# A nanobody interface with nicotinamide-nucleotide adenylyltransferase

The starting design is a nanobody set against nicotinamide-nucleotide adenylyltransferase from Thermoplasmata, with all three CDR loops meeting the enzyme. Every structure and outcome described here is a computed prediction, and none has been measured.

Target sequence: MIVLFIGRFQPFHKGHLEVIKLYASKAEKILIGVGSAQYHHTLDNPFTYEERREMIRKSLEAEGIENFEIYPINDIHDYQRWVDHVASSLPKFDLVIARNPTTLKLFENKGYKVEKLPLLGGKDCRGSVIRKRMAEGKEWKHLVPAEVARYIEEIDGLSRIRQFYNSLLN

Starting nanobody: EVQLVESGGGLVQPGGSLRLSCAASGFEIRLYDMSWVRQAPGKGLEWIGRIDAGGGTDYNPSLKSLVTISRDNSKNTLYLQMNSLRAEDTATYYCARQDDFDPFFDYWGQGTTVTVSS

Residues are numbered sequentially along each chain, not by an antibody scheme. The binder's CDR3 runs past target R8 and N100, pairing its D100 with target R8 and R131 and resting its F104 against target Y79 and W82. CDR1 reaches target D44, K132 and Y165, while CDR2 lies along target Y39, T42 and L43. Each variant is made from, and compared with, the best design so far, called the baseline.

## CDR3 and the neighbouring CDR1 contacts

The first variant combines Q98E and F104L. Binder Q98 lies against target R8 and hydrogen-bonds to S36 and N45, while binder F104 touches target Y79, W82, T102, T103 and L106. Computed binding drops sharply. No reliable pose emerges, so there are no new contacts to interpret and neither substitution can be singled out.

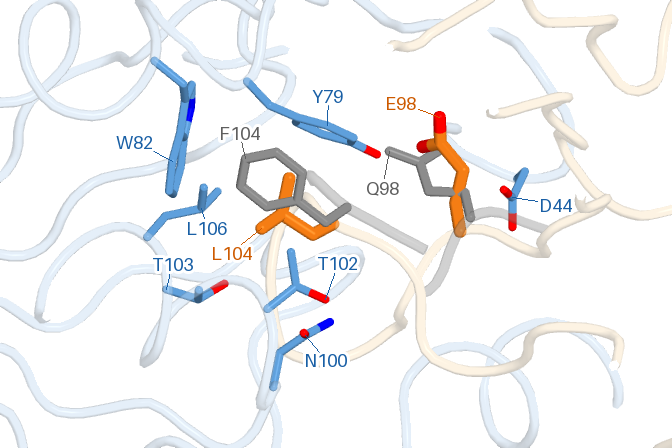
F104L and Q98E near target D44, Y79 and W82, with old side chains in gray, new ones in orange and target residues in blue. These views use one predicted model apiece and draw its polar contacts as dashes; the text goes by what most predictions agree on, which may be fewer bonds.

D52Q, F101K and F104L are made together. Binder D52 touches target T42, and binder F104 meets the patch around target W82. Binder F101 sits against target H13, H16 and R99, with a backbone hydrogen bond to R8. This variant is predicted to bind far more weakly, and its placement is uncertain. A lysine near target R99 could be unfavourable, but its effect is not isolated.

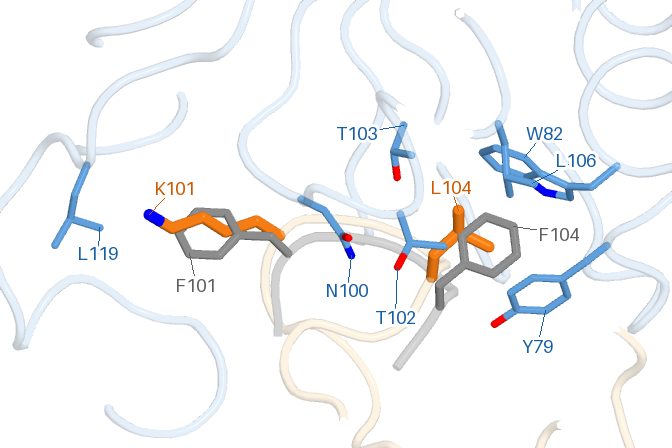
F101K and F104L, shown with target Y79, W82, N100 and L119.

D33E lengthens a binder acid that hydrogen-bonds to target N45 and, through its backbone, to the similarly charged D44. The prediction is essentially unchanged, and the baseline stays. Glutamate gives up those bonds, while binder Y32 and A53 gain bonds to target S128 and D44, respectively. These changes may offset each other, and the like charges remain close.

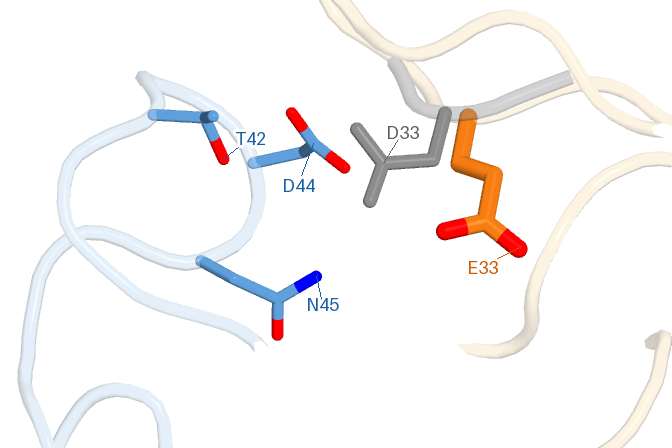
D33E beside target T42, D44 and N45.

F101Y, F104L and F105N replace the CDR3 phenylalanines. The first contacts target H13, H16 and R99, the second the W82 patch, and the third bonds through its backbone to target N100. The modelled interaction gets stronger, and all three substitutions enter the baseline. Binder Y101 keeps the backbone bond to target R8 and now reaches F5. Binder L104 retains target W82, T102 and T103, while target Y79 gains a hydrogen bond from binder N105 and contact with binder W108. A better fit around target F5 or Y79 could explain the gain, though the credit cannot be divided.

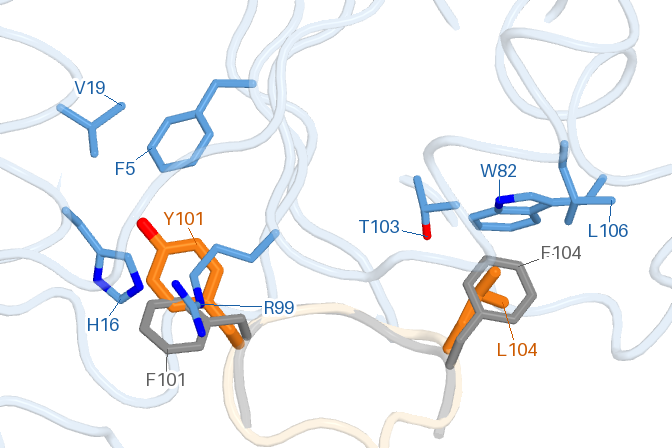
F101Y and F104L among target F5, H16, W82 and R99.

Y101P and P103V alter the binder tyrosine beside target F5, H16 and R99 and the proline nestled against target I6, R8, G35 and W82. The pair comes out far behind in the prediction. Binder P101 touches only target R99, and binder V103 keeps only target I6 and G35. Proline has neither an aromatic ring nor a backbone NH, which plausibly explains the reduced packing and the missing bond to target R8, although the valine may also contribute.

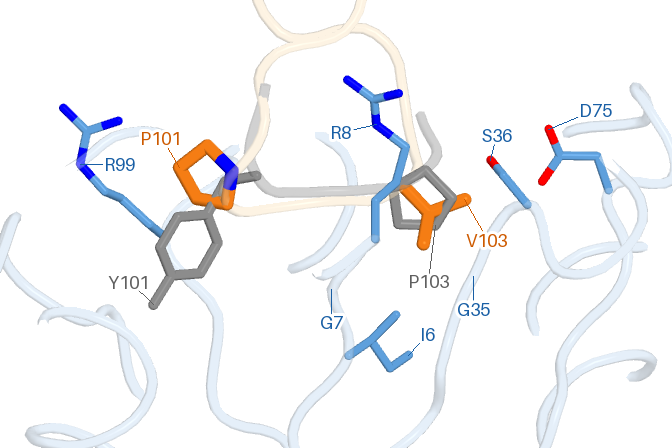
Y101P and P103V with target I6, R8, G35 and R99.

## Around the target's Y39–N45 loop

Y32F, A53G and Q98V span all three CDRs. Binder Y32 rests on target S128, binder A53 grazes target L43, D44 and L168, and binder Q98 bonds to target S36 and N45. Computed binding goes down. Binder F32 still meets target S128, and binder G53 only brushes target L168. Binder V98 stays against target R8 but cannot form glutamine's side-chain hydrogen bonds, a likely cost that this combination does not isolate.

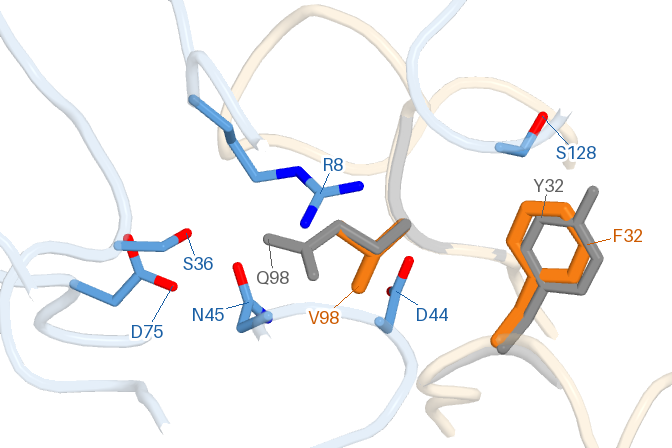
Q98V and Y32F with target R8, S36, N45 and S128.

D58V replaces a CDR2 aspartate that makes only glancing contact with target Y39 and H77 in the baseline. The result is expected to be a much weaker binder. Valine finds no consistent partner on the target, and so small a change in contacts does not explain the size of the loss.

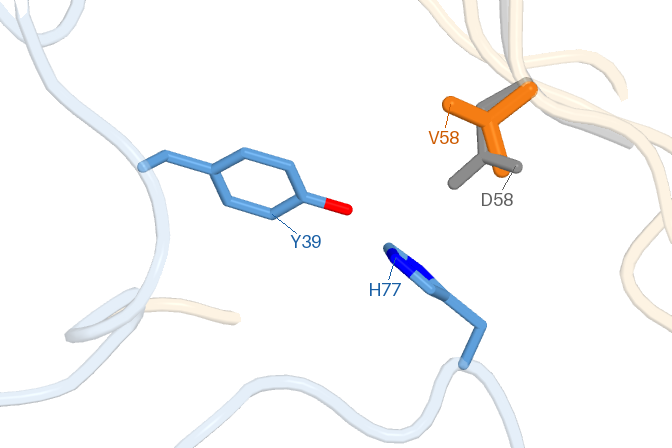
D58V near target Y39 and H77.

L31V and L104T shorten two binder leucines, the first touching target L43 and Y165 and the second target W82, T102 and T103. The modelled interaction becomes much weaker. Binder V31 no longer reaches target Y165, whereas binder T104 keeps its neighbours and adds hydrogen bonds to target N100 and T103. The new bonds apparently fail to make up for reduced hydrophobic contact at one or both sites.

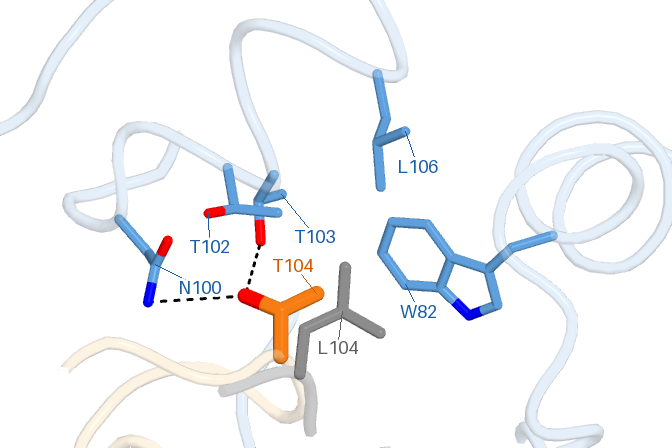
L104T among target W82, N100, T102 and T103.

A53V enlarges the binder alanine lying just within reach of target L43, D44 and L168. Predicted binding falls steeply. Valine makes fuller contact with target L43 and L168, but binder Q98 loses its bonds to target S36 and N45. The added bulk may shift the nanobody enough to disturb polar contacts elsewhere.

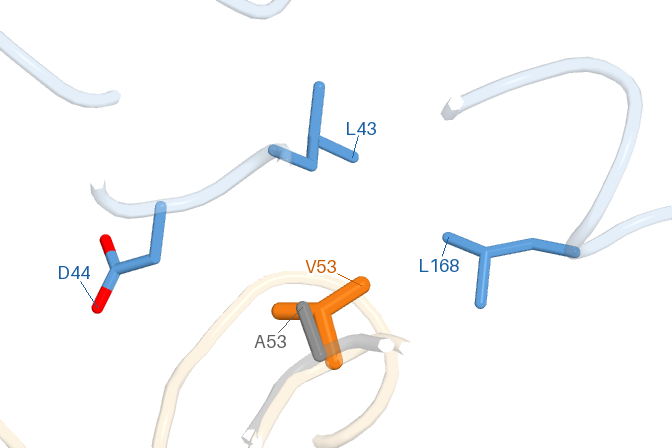
A53V beside target L43, D44 and L168.

## Contacts near target R8, N100 and Y79

D102Q changes a binder aspartate that lies against target N100 and hydrogen-bonds to T103. The variant is predicted to bind more weakly. Glutamine preserves both contacts and adds a bond to the backbone of target I6. However, binder Y101 trades target F5 for H13, and binder D100 loses its bond to target G127. The site may prefer a shorter side chain, a negative charge, or both.

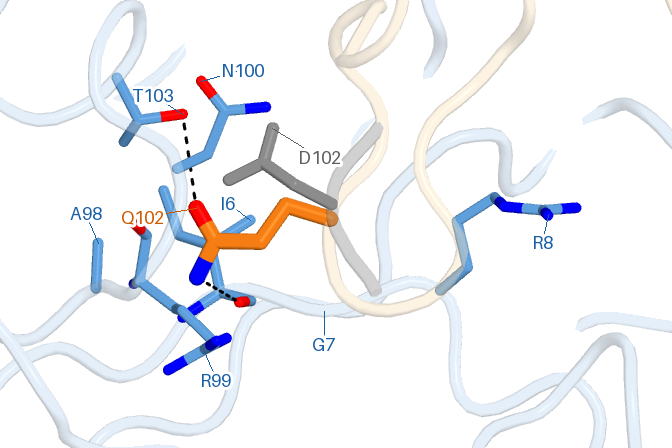
D102Q with target I6, R8, N100 and T103.

D33L is paired with N105Y. Binder D33 bonds to target D44 and N45, and binder N105 to target Y79 and N100. Computed binding holds about level, so neither substitution is kept. Binder L33 rests against target Y39 and D44, while binder Y105 replaces the hydrogen bond to target Y79 with packing. Relief of charge repulsion may balance the lost bonds, or each change may matter little.

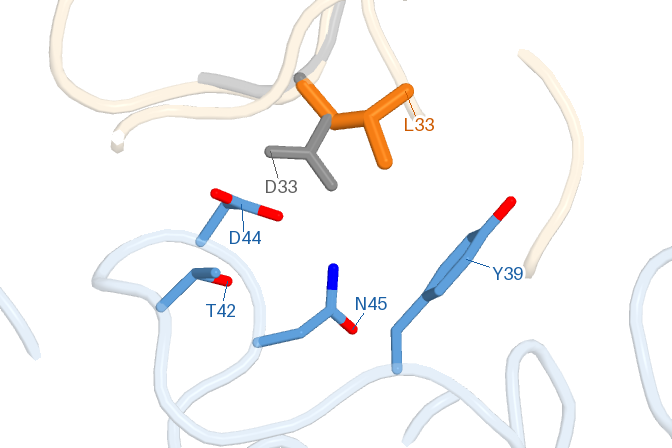
D33L near target Y39, D44 and N45.

D102M puts a nonpolar side chain in place of the binder aspartate beside target N100 and T103. It comes out behind in the prediction. Methionine touches both residues but loses the hydrogen bond to target T103, and the backbone bond between binder Y101 and target R8 also disappears. Together with D102Q, this suggests that a short acid suits the position better than a longer, neutral residue.

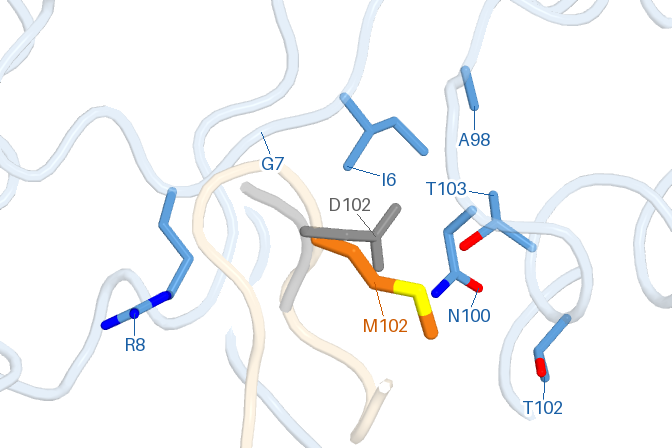
D102M with target R8, N100, T102 and T103.

D99I removes a binder aspartate that hydrogen-bonds to target N100 and, through its backbone, to R8. Binding is predicted to be far weaker. Isoleucine only skims target R8, and binder Y101 loses its own backbone bond to that residue. The aspartate probably helps hold this stretch of CDR3 in position.

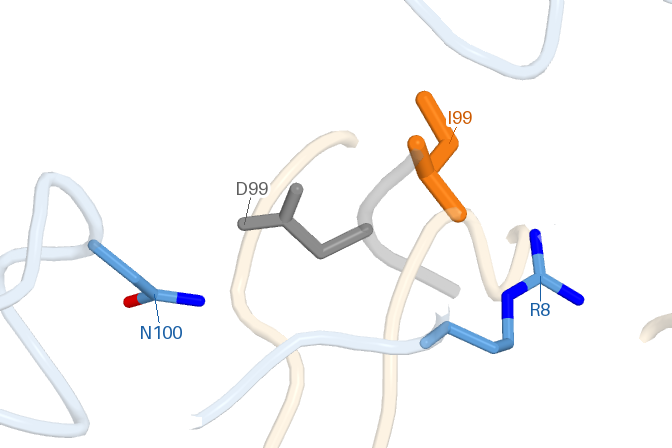
D99I beside target R8 and N100.

P103Y and N105W introduce large rings. Binder P103 fits against target I6, R8, G35 and W82, and binder N105 bonds to target Y79 and N100. The modelled interaction weakens greatly. Binder Y103 adds a hydrogen bond to target D75 and binder W105 leans on target Y79, yet binder Q98 loses its bonds to target S36 and N45. As with A53V, extra bulk may displace existing contacts, though either ring could be responsible.

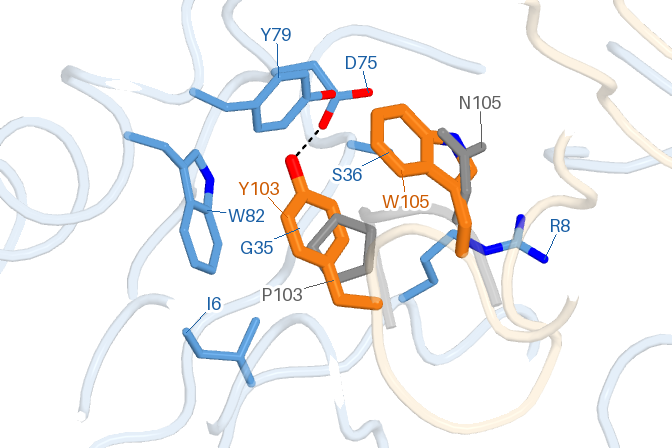
P103Y and N105W among target I6, S36, D75, Y79 and W82.

## Target D44 and the nearby helices

D33A trims the binder aspartate that bonds to target N45 and sits against the acidic D44. This variant is predicted to bind more tightly and becomes the baseline. Alanine scarcely contacts target D44, which now forms a salt bridge with binder R50, although binder D52 also comes close to it. Binder R50 gains a hydrogen bond to target Y39 as well. Removing both charge and bulk seems to make room for the arginine, which would fit the absence of a gain in the glutamate and leucine variants.

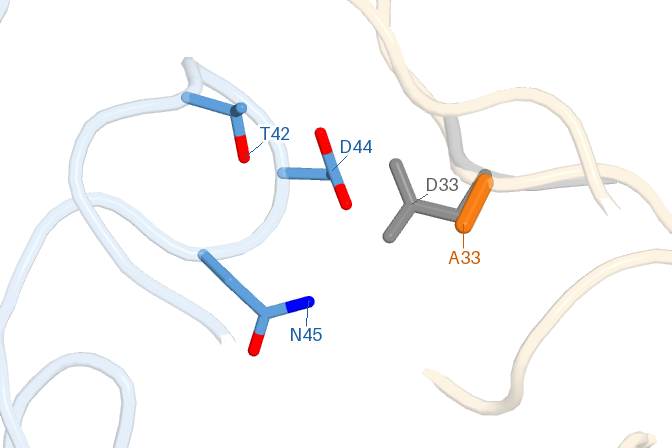
D33A beside target T42, D44 and N45.

D100L replaces the binder aspartate that lies against target G127, hydrogen-bonds to S128 and forms a salt bridge with R131. Computed binding goes down by a wide margin. The nanobody adopts a different pose, with its L100 against target Y79, W82, T102 and L106, and the salt bridges to target K132 and D44 are lost. A carboxylate suits the backbone NH groups and arginine near the start of a helix, so the aspartate probably anchors the original pose.

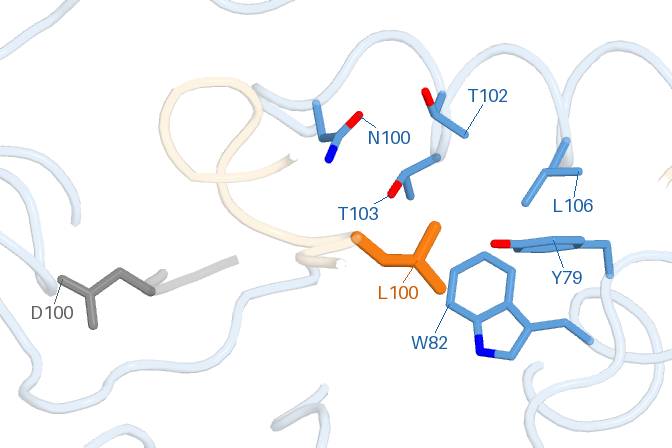
D100L with target Y79, W82, T102 and L106, the old binder laid onto the new pose.

R30I and G56R are made together. Binder R30 only brushes target Y165, L168 and L169, and binder G56 has no stable target contact. The variant comes out ahead in the prediction, and both substitutions are kept. Binder I30 settles against target Y165 and L168, while binder R56 hydrogen-bonds to the backbone of target H41. The backbones of binder L31 and G54 also gain bonds to target R131 and T42, respectively, although binder L31 leaves target Y165. Better hydrophobic packing, the added CDR2 bonds or both may account for the gain.

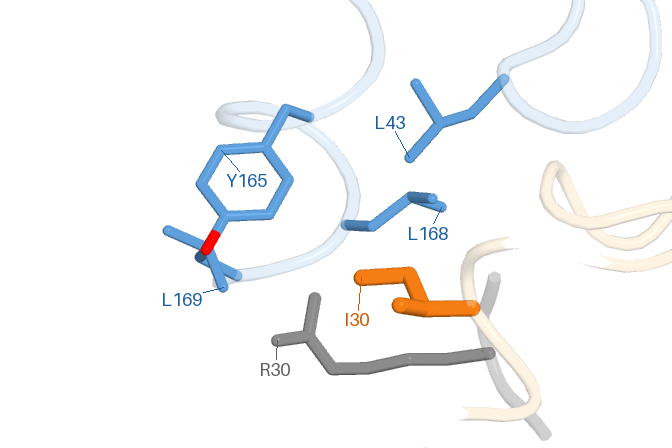
R30I near target L43, Y165, L168 and L169.

## What the target wants from a binder

The best design carries R30I, D33A, G56R, F101Y, F104L and F105N. It is predicted to bind far more tightly than the starting nanobody, and its interface is modelled with confidence.

Final nanobody: EVQLVESGGGLVQPGGSLRLSCAASGFEIILYAMSWVRQAPGKGLEWIGRIDAGGRTDYNPSLKSLVTISRDNSKNTLYLQMNSLRAEDTATYYCARQDDYDPLNDYWGQGTTVTVSS

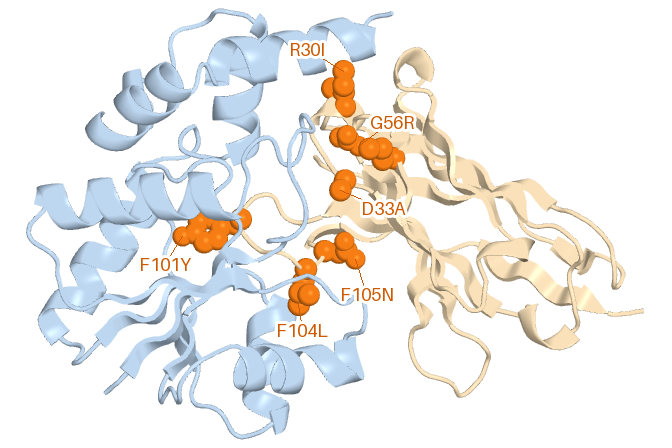
The whole final complex, with the target in pale blue, the binder in pale orange and side chains that differ from the start as orange spheres.

The predictions favor a CDR3 that keeps its short acids: binder D100 at target S128 and R131, binder D99 at target R8 and N100, and binder D102 at target T103. Single substitutions support each of these, as well as binder D58 in CDR2, whose role the contacts leave unexplained. Evidence from combined substitutions, which is less direct, favors glutamine at binder position 98, an aromatic ring at 101, proline at 103, leucine at 31 and 104, and asparagine at 105.

Around this core, the predictions favor a small, neutral residue at binder position 33, leaving target D44 free to pair with binder R50, and alanine at position 53. A hydrophobic residue at 30 and an arginine at 56 are favored as a pair. The changes to avoid are nonpolar replacements for the CDR3 aspartates and added bulk at 53 or, less certainly, 103. On this target, a new local contact often accompanies weaker predicted binding when the existing CDR3 hydrogen bonds are disturbed.